Mutating a minibinder against a DUF4878 domain-containing protein

The target is a DUF4878 domain-containing protein from the Bacteroidota/Chlorobiota group.

Target sequence: MKRIAIFSLVALFLSCAGKQDLSPSETSKIVVESFYNKDNTTLKKHTTPEGFEGLKMIQDLMTAGKSGDSNFKVLEETSDDKTAWVRFTTSYEENPELFKLLKVDGQWKVTQQGPREKGPF

Starting binder sequence: SEEDELMEKAIEIALDDKEKGKEYGKKLKAAKSPEERIKVLKEVGREFVPGSAIMGMAYLAKLANKLRNQ

Computed backbone of the complex, before any changes:
């Protein structure tokens, strides 16, 4: 059975469509890296307006003296059709972080978390 | 100072707890460096939005800005 050939064909097809098929975890990595490296064009692209506004306000404060490779590692991810949560670690911070994401026009975007929003984990 | 009082009020509102607002306000006033102030603010952020210092601080900053512009 030629399972390698099947995977190779599927991978090539997904690569051609891949910019709009980022996972919640892949999106979270892009956002946290964009945040710490001050790539705000990319950050804005992958956040909701509400999420971007808050992150931009704290960016200079939070990222002072921190940049470079994130060493991003997913601890937990869960999603349904419209909402996702990703808990992860990076080299930027001592403690794990938790992102909430919404699917907007077929794309996951990191969004604002509200008061006492605990998430699923 | 005005900034400290503003932040104390923002924390009180964010946590819905006047006593915690005063407690964190004292910690911010006692901080001797920007790094110490950031550490206190991260603690508030994680208490406000469990599990996310970044997103908790982001919301706190939006709230403080709203209060500043009243």
């Amino acid at each position: 059975m030629k399972r390698i050939a099947i995977f190779s064909l599927v991978a090539l097809f997904l690569s051609c469509a891949g910019k709009q098929d980022l996972s919640p975890s892949e999106t979270s990595k892009i956002v946290v890296e964009s945040f710490y490296n001050k790539d705000n064009t990319t950050l804005k692209k992958h956040t909701t307006p509400e999420g971007f506004e808050g992150l931009k306000m704290i960016q200079d404060l939070m990222t002072a003296g921190k940049s470079g490779d994130s060493n991003f590692k997913v601890l937990e991810e869960t999603s349904d059709d419209k909402t996702a949560w990703v808990r992860f670690t990076t080299s930027y911070e001592e403690n794990p972080e938790l992102f909430k994401l919404l699917k907007v026009d077929g794309q996951w975007k990191v969004t604002q978390q509200g008061p006492r929003e605990k998430g699923p984990f | 100072s005005e900034e400290d009082e503003l932040m104390e009020k923002a924390i009180e509102i964010a946590l819905d707890d006047k006593e915690k607002g005063k407690e964190y306000g004292k910690k911010l006033k006692a901080a001797k460096s920007p790094e110490e102030r950031i550490k206190v603010l991260k603690e508030v952020g994680r208490e406000f939005v469990p599990g996310s210092a970044i997103m908790g601080m982001a919301y706190l900053a939006k709230l403080a800005n709203k209060l500043r512009n009243q």

All structures and binding outcomes here are computer predictions, reflecting a model's assessment of the interface rather than measurements.

Problem: Round 1 makes M57T in helix 4 of the starting binder, which is the first baseline, or best design so far. How does it fare?

Solution: The mutation is predicted to be tolerated, and the baseline stays. Binder M57 lies against target I58 and M62. The shorter threonine reaches only I58, which binder A58 now touches too, so the lost contact appears dispensable or compensated.

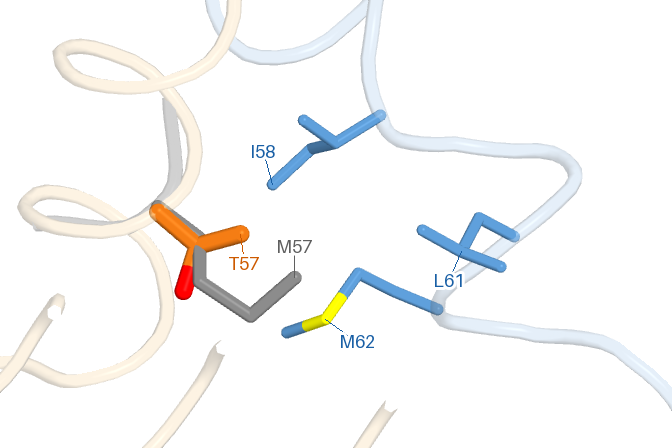
Binder mutation M57T, with the old side chain in gray, the new one in orange, and target I58, L61 and M62 in blue. In every panel, a dashed line is a polar contact in that particular model; a bond that most other predictions lack is treated as absent in the text.

Problem: Round 2 combines I38V and K42L in helix 3 with A58T in helix 4. What is the effect?

Solution: The variant matches the baseline in silico and is not kept. Binder V38 still meets target L61, while L42 gives up both a salt bridge to target E93 and an unfavorable closeness to target K66. Binder T58 adds packing against target L55 and I58 and a hydrogen bond to Q112. Gains and losses may cancel.

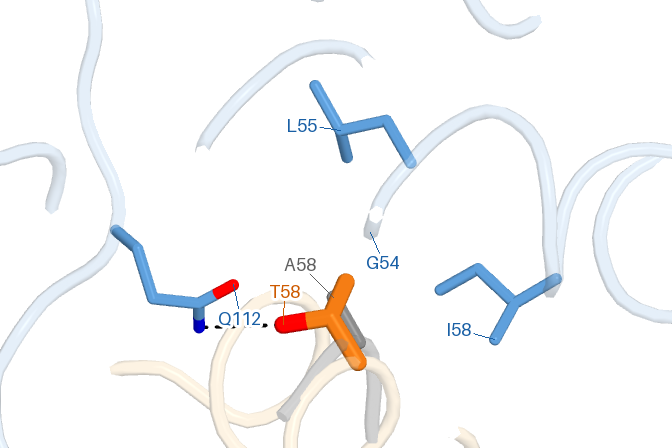
Binder mutation A58T beside target G54, L55, I58 and Q112.

Problem: In round 3, what does K62S in helix 4 do?

Solution: It is expected to hurt. Binder K62 forms a salt bridge with target E53, hydrogen bonds to Q112 and the E50 backbone, and lies along E53, G54 and M57. Serine hardly reaches the target, suggesting that lysine's length and charged tip suit this site.

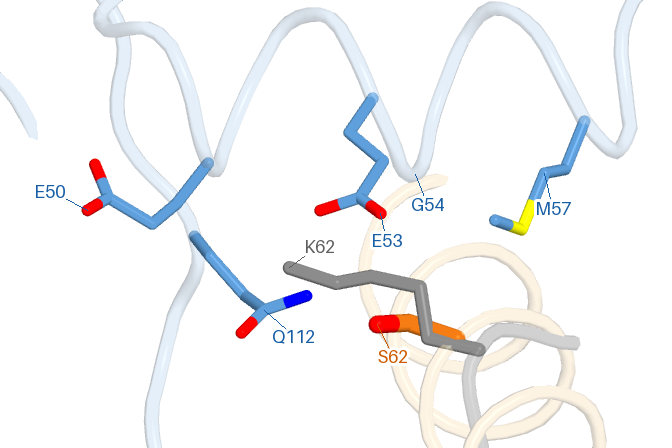
Binder mutation K62S with target E50, E53, G54, M57 and Q112.

Problem: Round 4 puts A61L, K62F and N65L into helix 4. How does the variant compare?

Solution: It underperforms in silico by a wide margin. Binder L61 adds contact with target I58, but F62 loses all of lysine's polar interactions, and both F62 and L65 only graze target M57. Losing K62 probably contributes, given round 3, although the three effects cannot be separated.

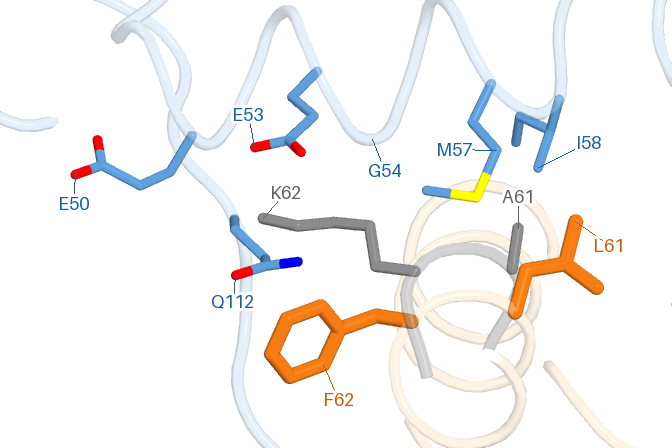
Binder mutations K62F and A61L near target E50, E53, M57, I58 and Q112.

Problem: Round 5 pairs K42R in helix 3 with I54M in helix 4. What follows?

Solution: The pair is predicted to be advantageous, and both mutations enter the baseline. Binder R42 keeps the salt bridge to target E93 and rests against that residue instead of M62, still close to K66. Binder M54 retains target M62 and trades packing against Y36 and E97 for F35, L55 and F99. Flexible methionine may fit this hydrophobic patch well, but neither mutation can take the credit alone.

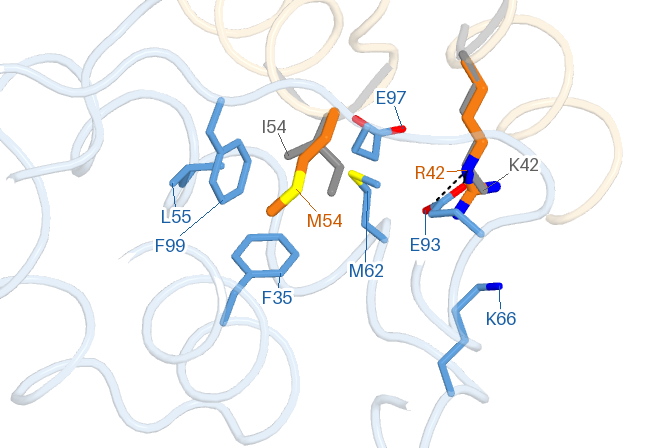
Binder mutations I54M and K42R among target F35, L55, M62, K66, E93 and F99.

Problem: What happens in round 6, with M57F and A58S in helix 4?

Solution: Together they are predicted to be damaging. Binder F57 keeps target I58 but loses M62, while S58 gains a hydrogen bond to target Q112 and loses L55. Binder K62 also drops its bonds to target E53 and Q112. Since M57T shed the same M62 contact harmlessly, that loss alone is an unlikely explanation.

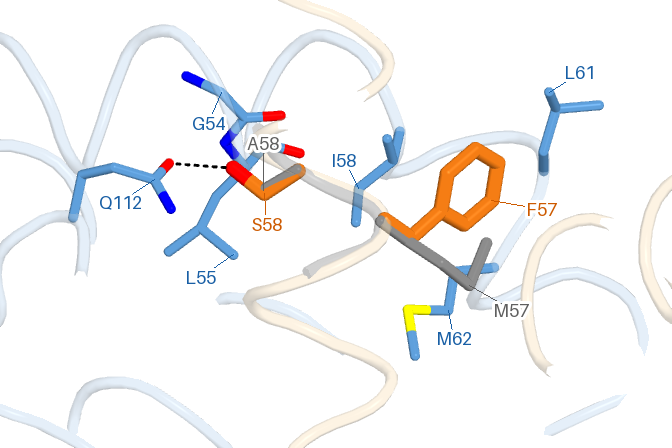
Binder mutations A58S and M57F with target G54, L55, I58, M62 and Q112.

Problem: Round 7 makes F48E in helix 3. How does it fare?

Solution: It outperforms the baseline in silico and is carried forward. Like phenylalanine, binder E48 touches target P115 and shares a backbone hydrogen bond with R116, so its own contacts do not explain the gain. Elsewhere, the backbones of binder M55 and Y59 gain hydrogen bonds to target Q112, while binder K62 loses its bonds to target E53 and Q112. Helix 4 may be settling differently.

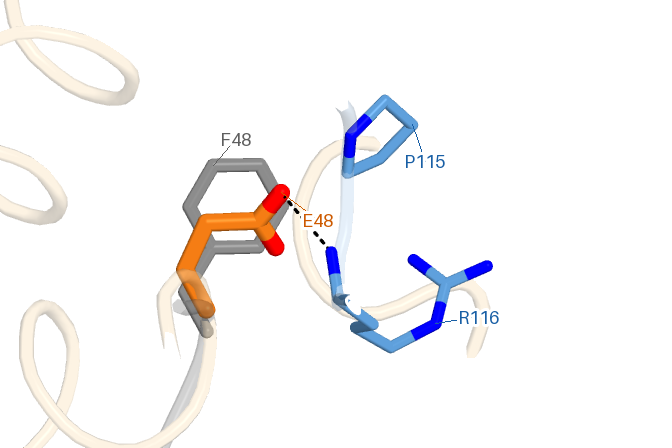
Binder mutation F48E next to target P115 and R116.

Problem: Round 8 combines R42K in helix 3 with A58V and K62Q in helix 4. What is the result?

Solution: The combination is expected to hurt. Binder K42 preserves the salt bridge to target E93, and V58 adds contacts with target I58 and Q112. Binder Q62 hydrogen bonds to target Q112 but lets go of E50, E53 and G54, and binder M55 loses its hold on Q112. Replacing lysine 62 is again a plausible cost, though it is not isolated here.

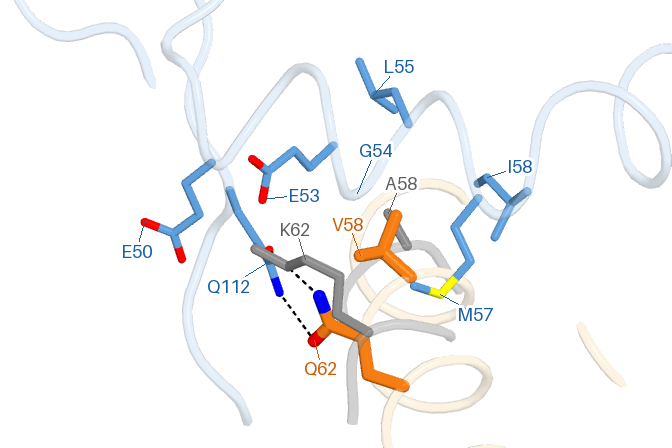
Binder mutations K62Q and A58V facing target E50, E53, G54, I58 and Q112.

Problem: In round 9, how does R42K in helix 3 fare alongside A58L in helix 4?

Solution: This variant underperforms in silico. Binder K42 has the same contacts as arginine. Binder L58 adds target Q112 to G54 and L55, but binder M54 and M55 both lose target L55, and M55 loses its backbone bond to Q112. Leucine may be too bulky opposite the target's glycine, easing its neighbors away.

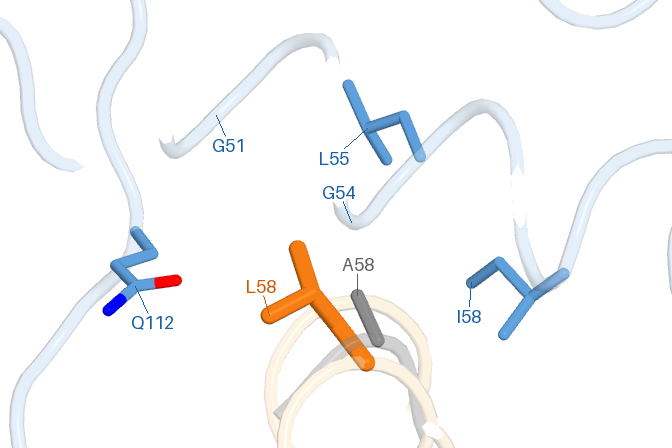
Binder mutation A58L against target G51, G54, L55, I58 and Q112.

Problem: Round 10 brings L6I in helix 1 together with I38L and E48V in helix 3. What is the effect?

Solution: These mutations are expected to help, and all three join the baseline. Binder position 6 has no lasting target contact before or after, and L38 meets target L61 as isoleucine does. Binder V48 loses target P115 but keeps the backbone bond to R116. Nearby, binder P50 gains target E117, and binder M54 exchanges packing against target L55 for E97. These small shifts do not clearly explain the improvement.

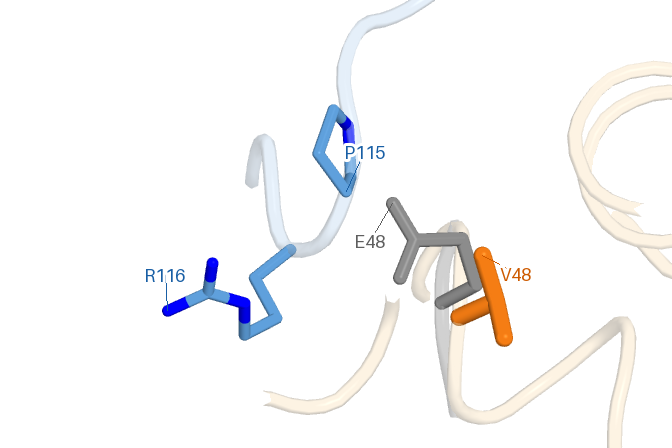
Binder mutation E48V beside target P115 and R116.

Problem: Round 11 makes A14F in helix 1, D16Q in a loop and M55Y in helix 4. How does the variant compare?

Solution: The set is predicted to be damaging. Binder positions 14 and 16 relate to target R116 as before, through a backbone bond and a glancing contact respectively. Binder Y55 keeps target L55 and F99 and reaches G51, V110 and T111, but loses Q113 and the backbone bond to Q112. Binder K62 also loses target E50 and E53. The rigid ring may disturb the surrounding fit despite its added contacts.

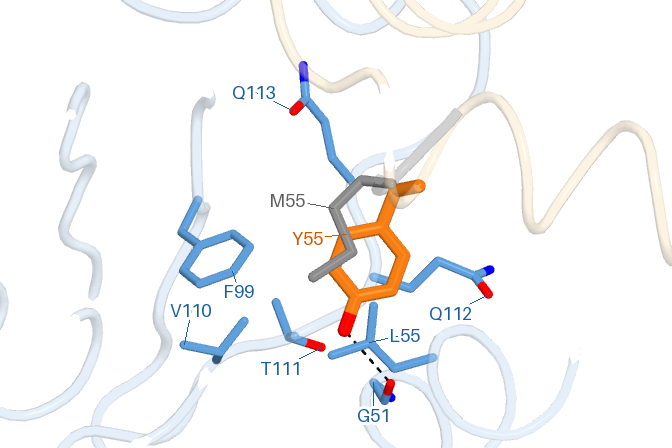
Binder mutation M55Y among target G51, L55, F99, V110, T111, Q112 and Q113.

Problem: What does round 12 yield, with R42K in helix 3 and A53I and M54E in helix 4?

Solution: It underperforms the baseline in silico. Binder K42 retains the salt bridge to target E93, and I53 retains a backbone bond to target E97. Binder E54 gains a hydrogen bond to target Y36, but leaves F35 and F99 and puts its negative charge near E97. An acid in a hydrophobic patch, beside another acid, is the likeliest cause.

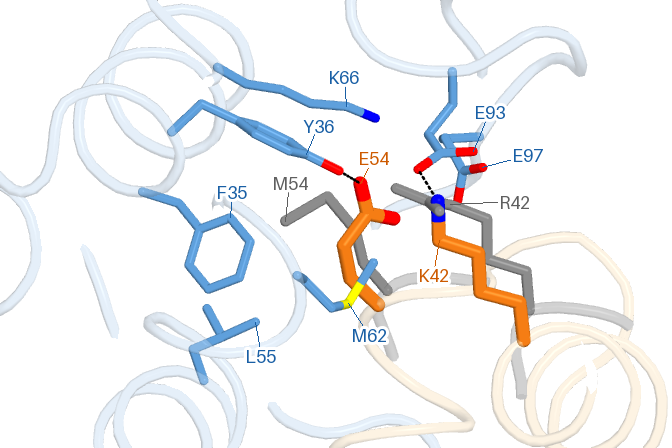
Binder mutations M54E and R42K with target F35, Y36, M62, K66, E93 and E97.

Problem: Round 13 makes R42K and R46A, both in helix 3. What follows?

Solution: The pair is predicted to be tolerated, leaving the baseline unchanged. Binder K42 still pairs with target E93. Binder A46 loses arginine's contact with target N95 and its hydrogen bond to the P96 backbone, so these seem to contribute little. The result also suggests that R42K is not the main cost in rounds 8, 9 and 12.

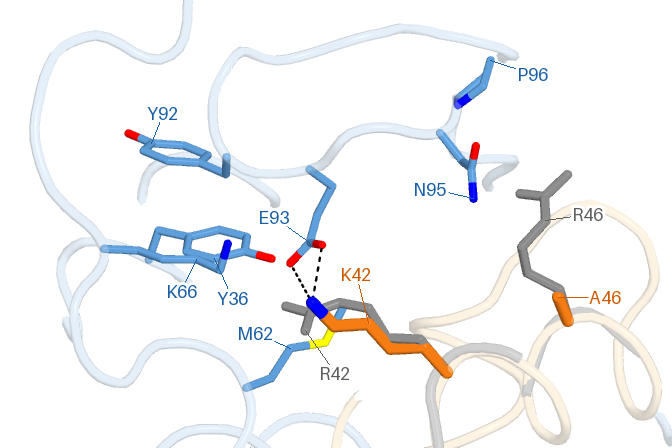
Binder mutations R42K and R46A near target K66, E93, N95 and P96.

Problem: Round 14 combines L15E in helix 1, V48I in helix 3 and S52D in the loop before helix 4. How does it fare?

Solution: The mutations are expected to hurt. Binder position 15 still only brushes target R116, and I48 regains target P115. Binder S52 hydrogen bonds to target E97 and the L98 backbone, whereas aspartate loses both bonds, gains one to Q113 and sits close to E97. Repulsion between the two acids is a reasonable, if unisolated, explanation.

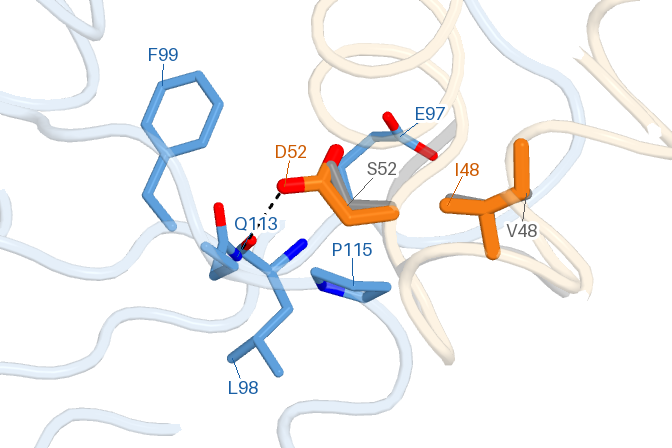
Binder mutations S52D and V48I with target E97, L98, Q113 and P115.

Problem: In round 15, what does R46Y in helix 3 do?

Solution: It performs about as well as the baseline in silico and is not adopted. Tyrosine reproduces arginine's contact with target N95 and its hydrogen bond to the P96 backbone. Together with round 13, this suggests that binder position 46 needs no positive charge.

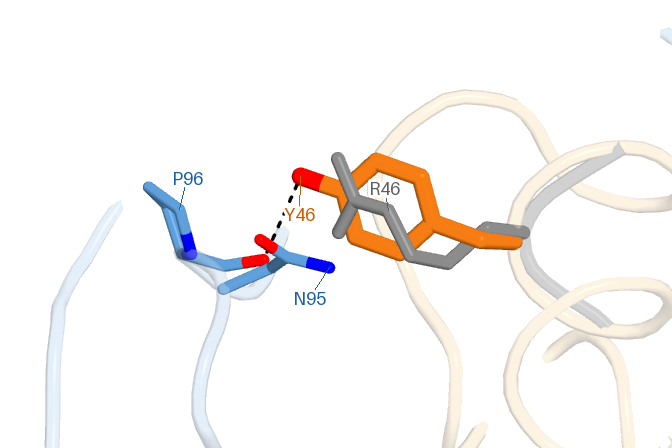
Binder mutation R46Y beside target N95 and P96.

Problem: Round 16 makes M54I in helix 4. What is the result?

Solution: The mutation is predicted to be tolerated, and the baseline keeps methionine. Binder I54 holds on to target M62 and E97 while losing F35 and F99. Either hydrophobic side chain appears to serve here, which cautions against crediting round 5 to methionine alone.

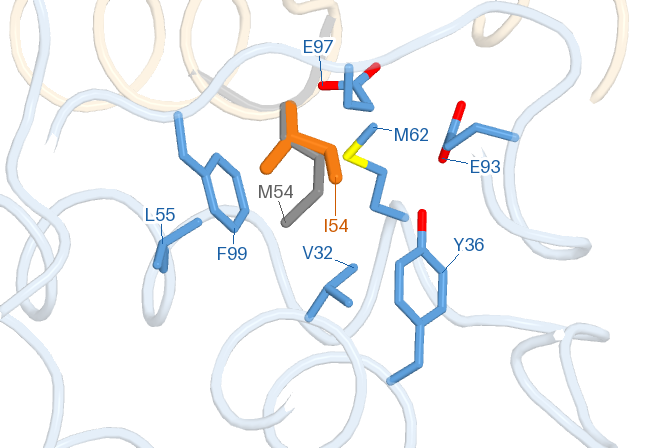
Binder mutation M54I among target Y36, L55, M62, E97 and F99.

The best design overall comes from round 10. It carries L6I, I38L, K42R, F48V and I54M relative to the starting binder, which it far outperforms in silico, and its interface is predicted with confidence.

Final binder sequence: SEEDEIMEKAIEIALDDKEKGKEYGKKLKAAKSPEERLKVLREVGREVVPGSAMMGMAYLAKLANKLRNQ

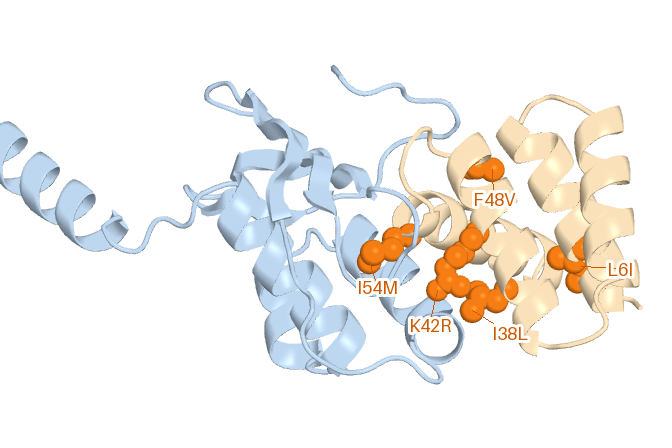
The final complex, with the target in pale blue, the binder in pale orange and side chains that differ from the start as orange spheres.

The predictions favor an interface carried by binder helix 4 and the loop before it. In that loop, G51 and S52 hydrogen bond to the target strand bearing E97 and L98, and a small, uncharged hydrogen bond donor suits position 52. Position 54 favors methionine or isoleucine against target M62, and position 55 a flexible methionine against target L55 and F99. Alanine suits position 58 opposite target G54, with threonine tolerated in one combination. Lysine at binder position 62, reaching toward target E50 and E53, has the clearest support, since every variant that replaces it underperforms.

Around this core, the predictions favor keeping arginine at binder position 42 near target E93, though lysine can serve. Binder positions 38, 46 and 57 allow some variety. Position 48 keeps its backbone bond to target R116 with every side chain tried and needs no aromatic ring. The changes to avoid are replacing binder K62 and, on the less certain evidence of combined mutations, placing acids at 52 or 54 near target E97, tyrosine at 55, or leucine at 58.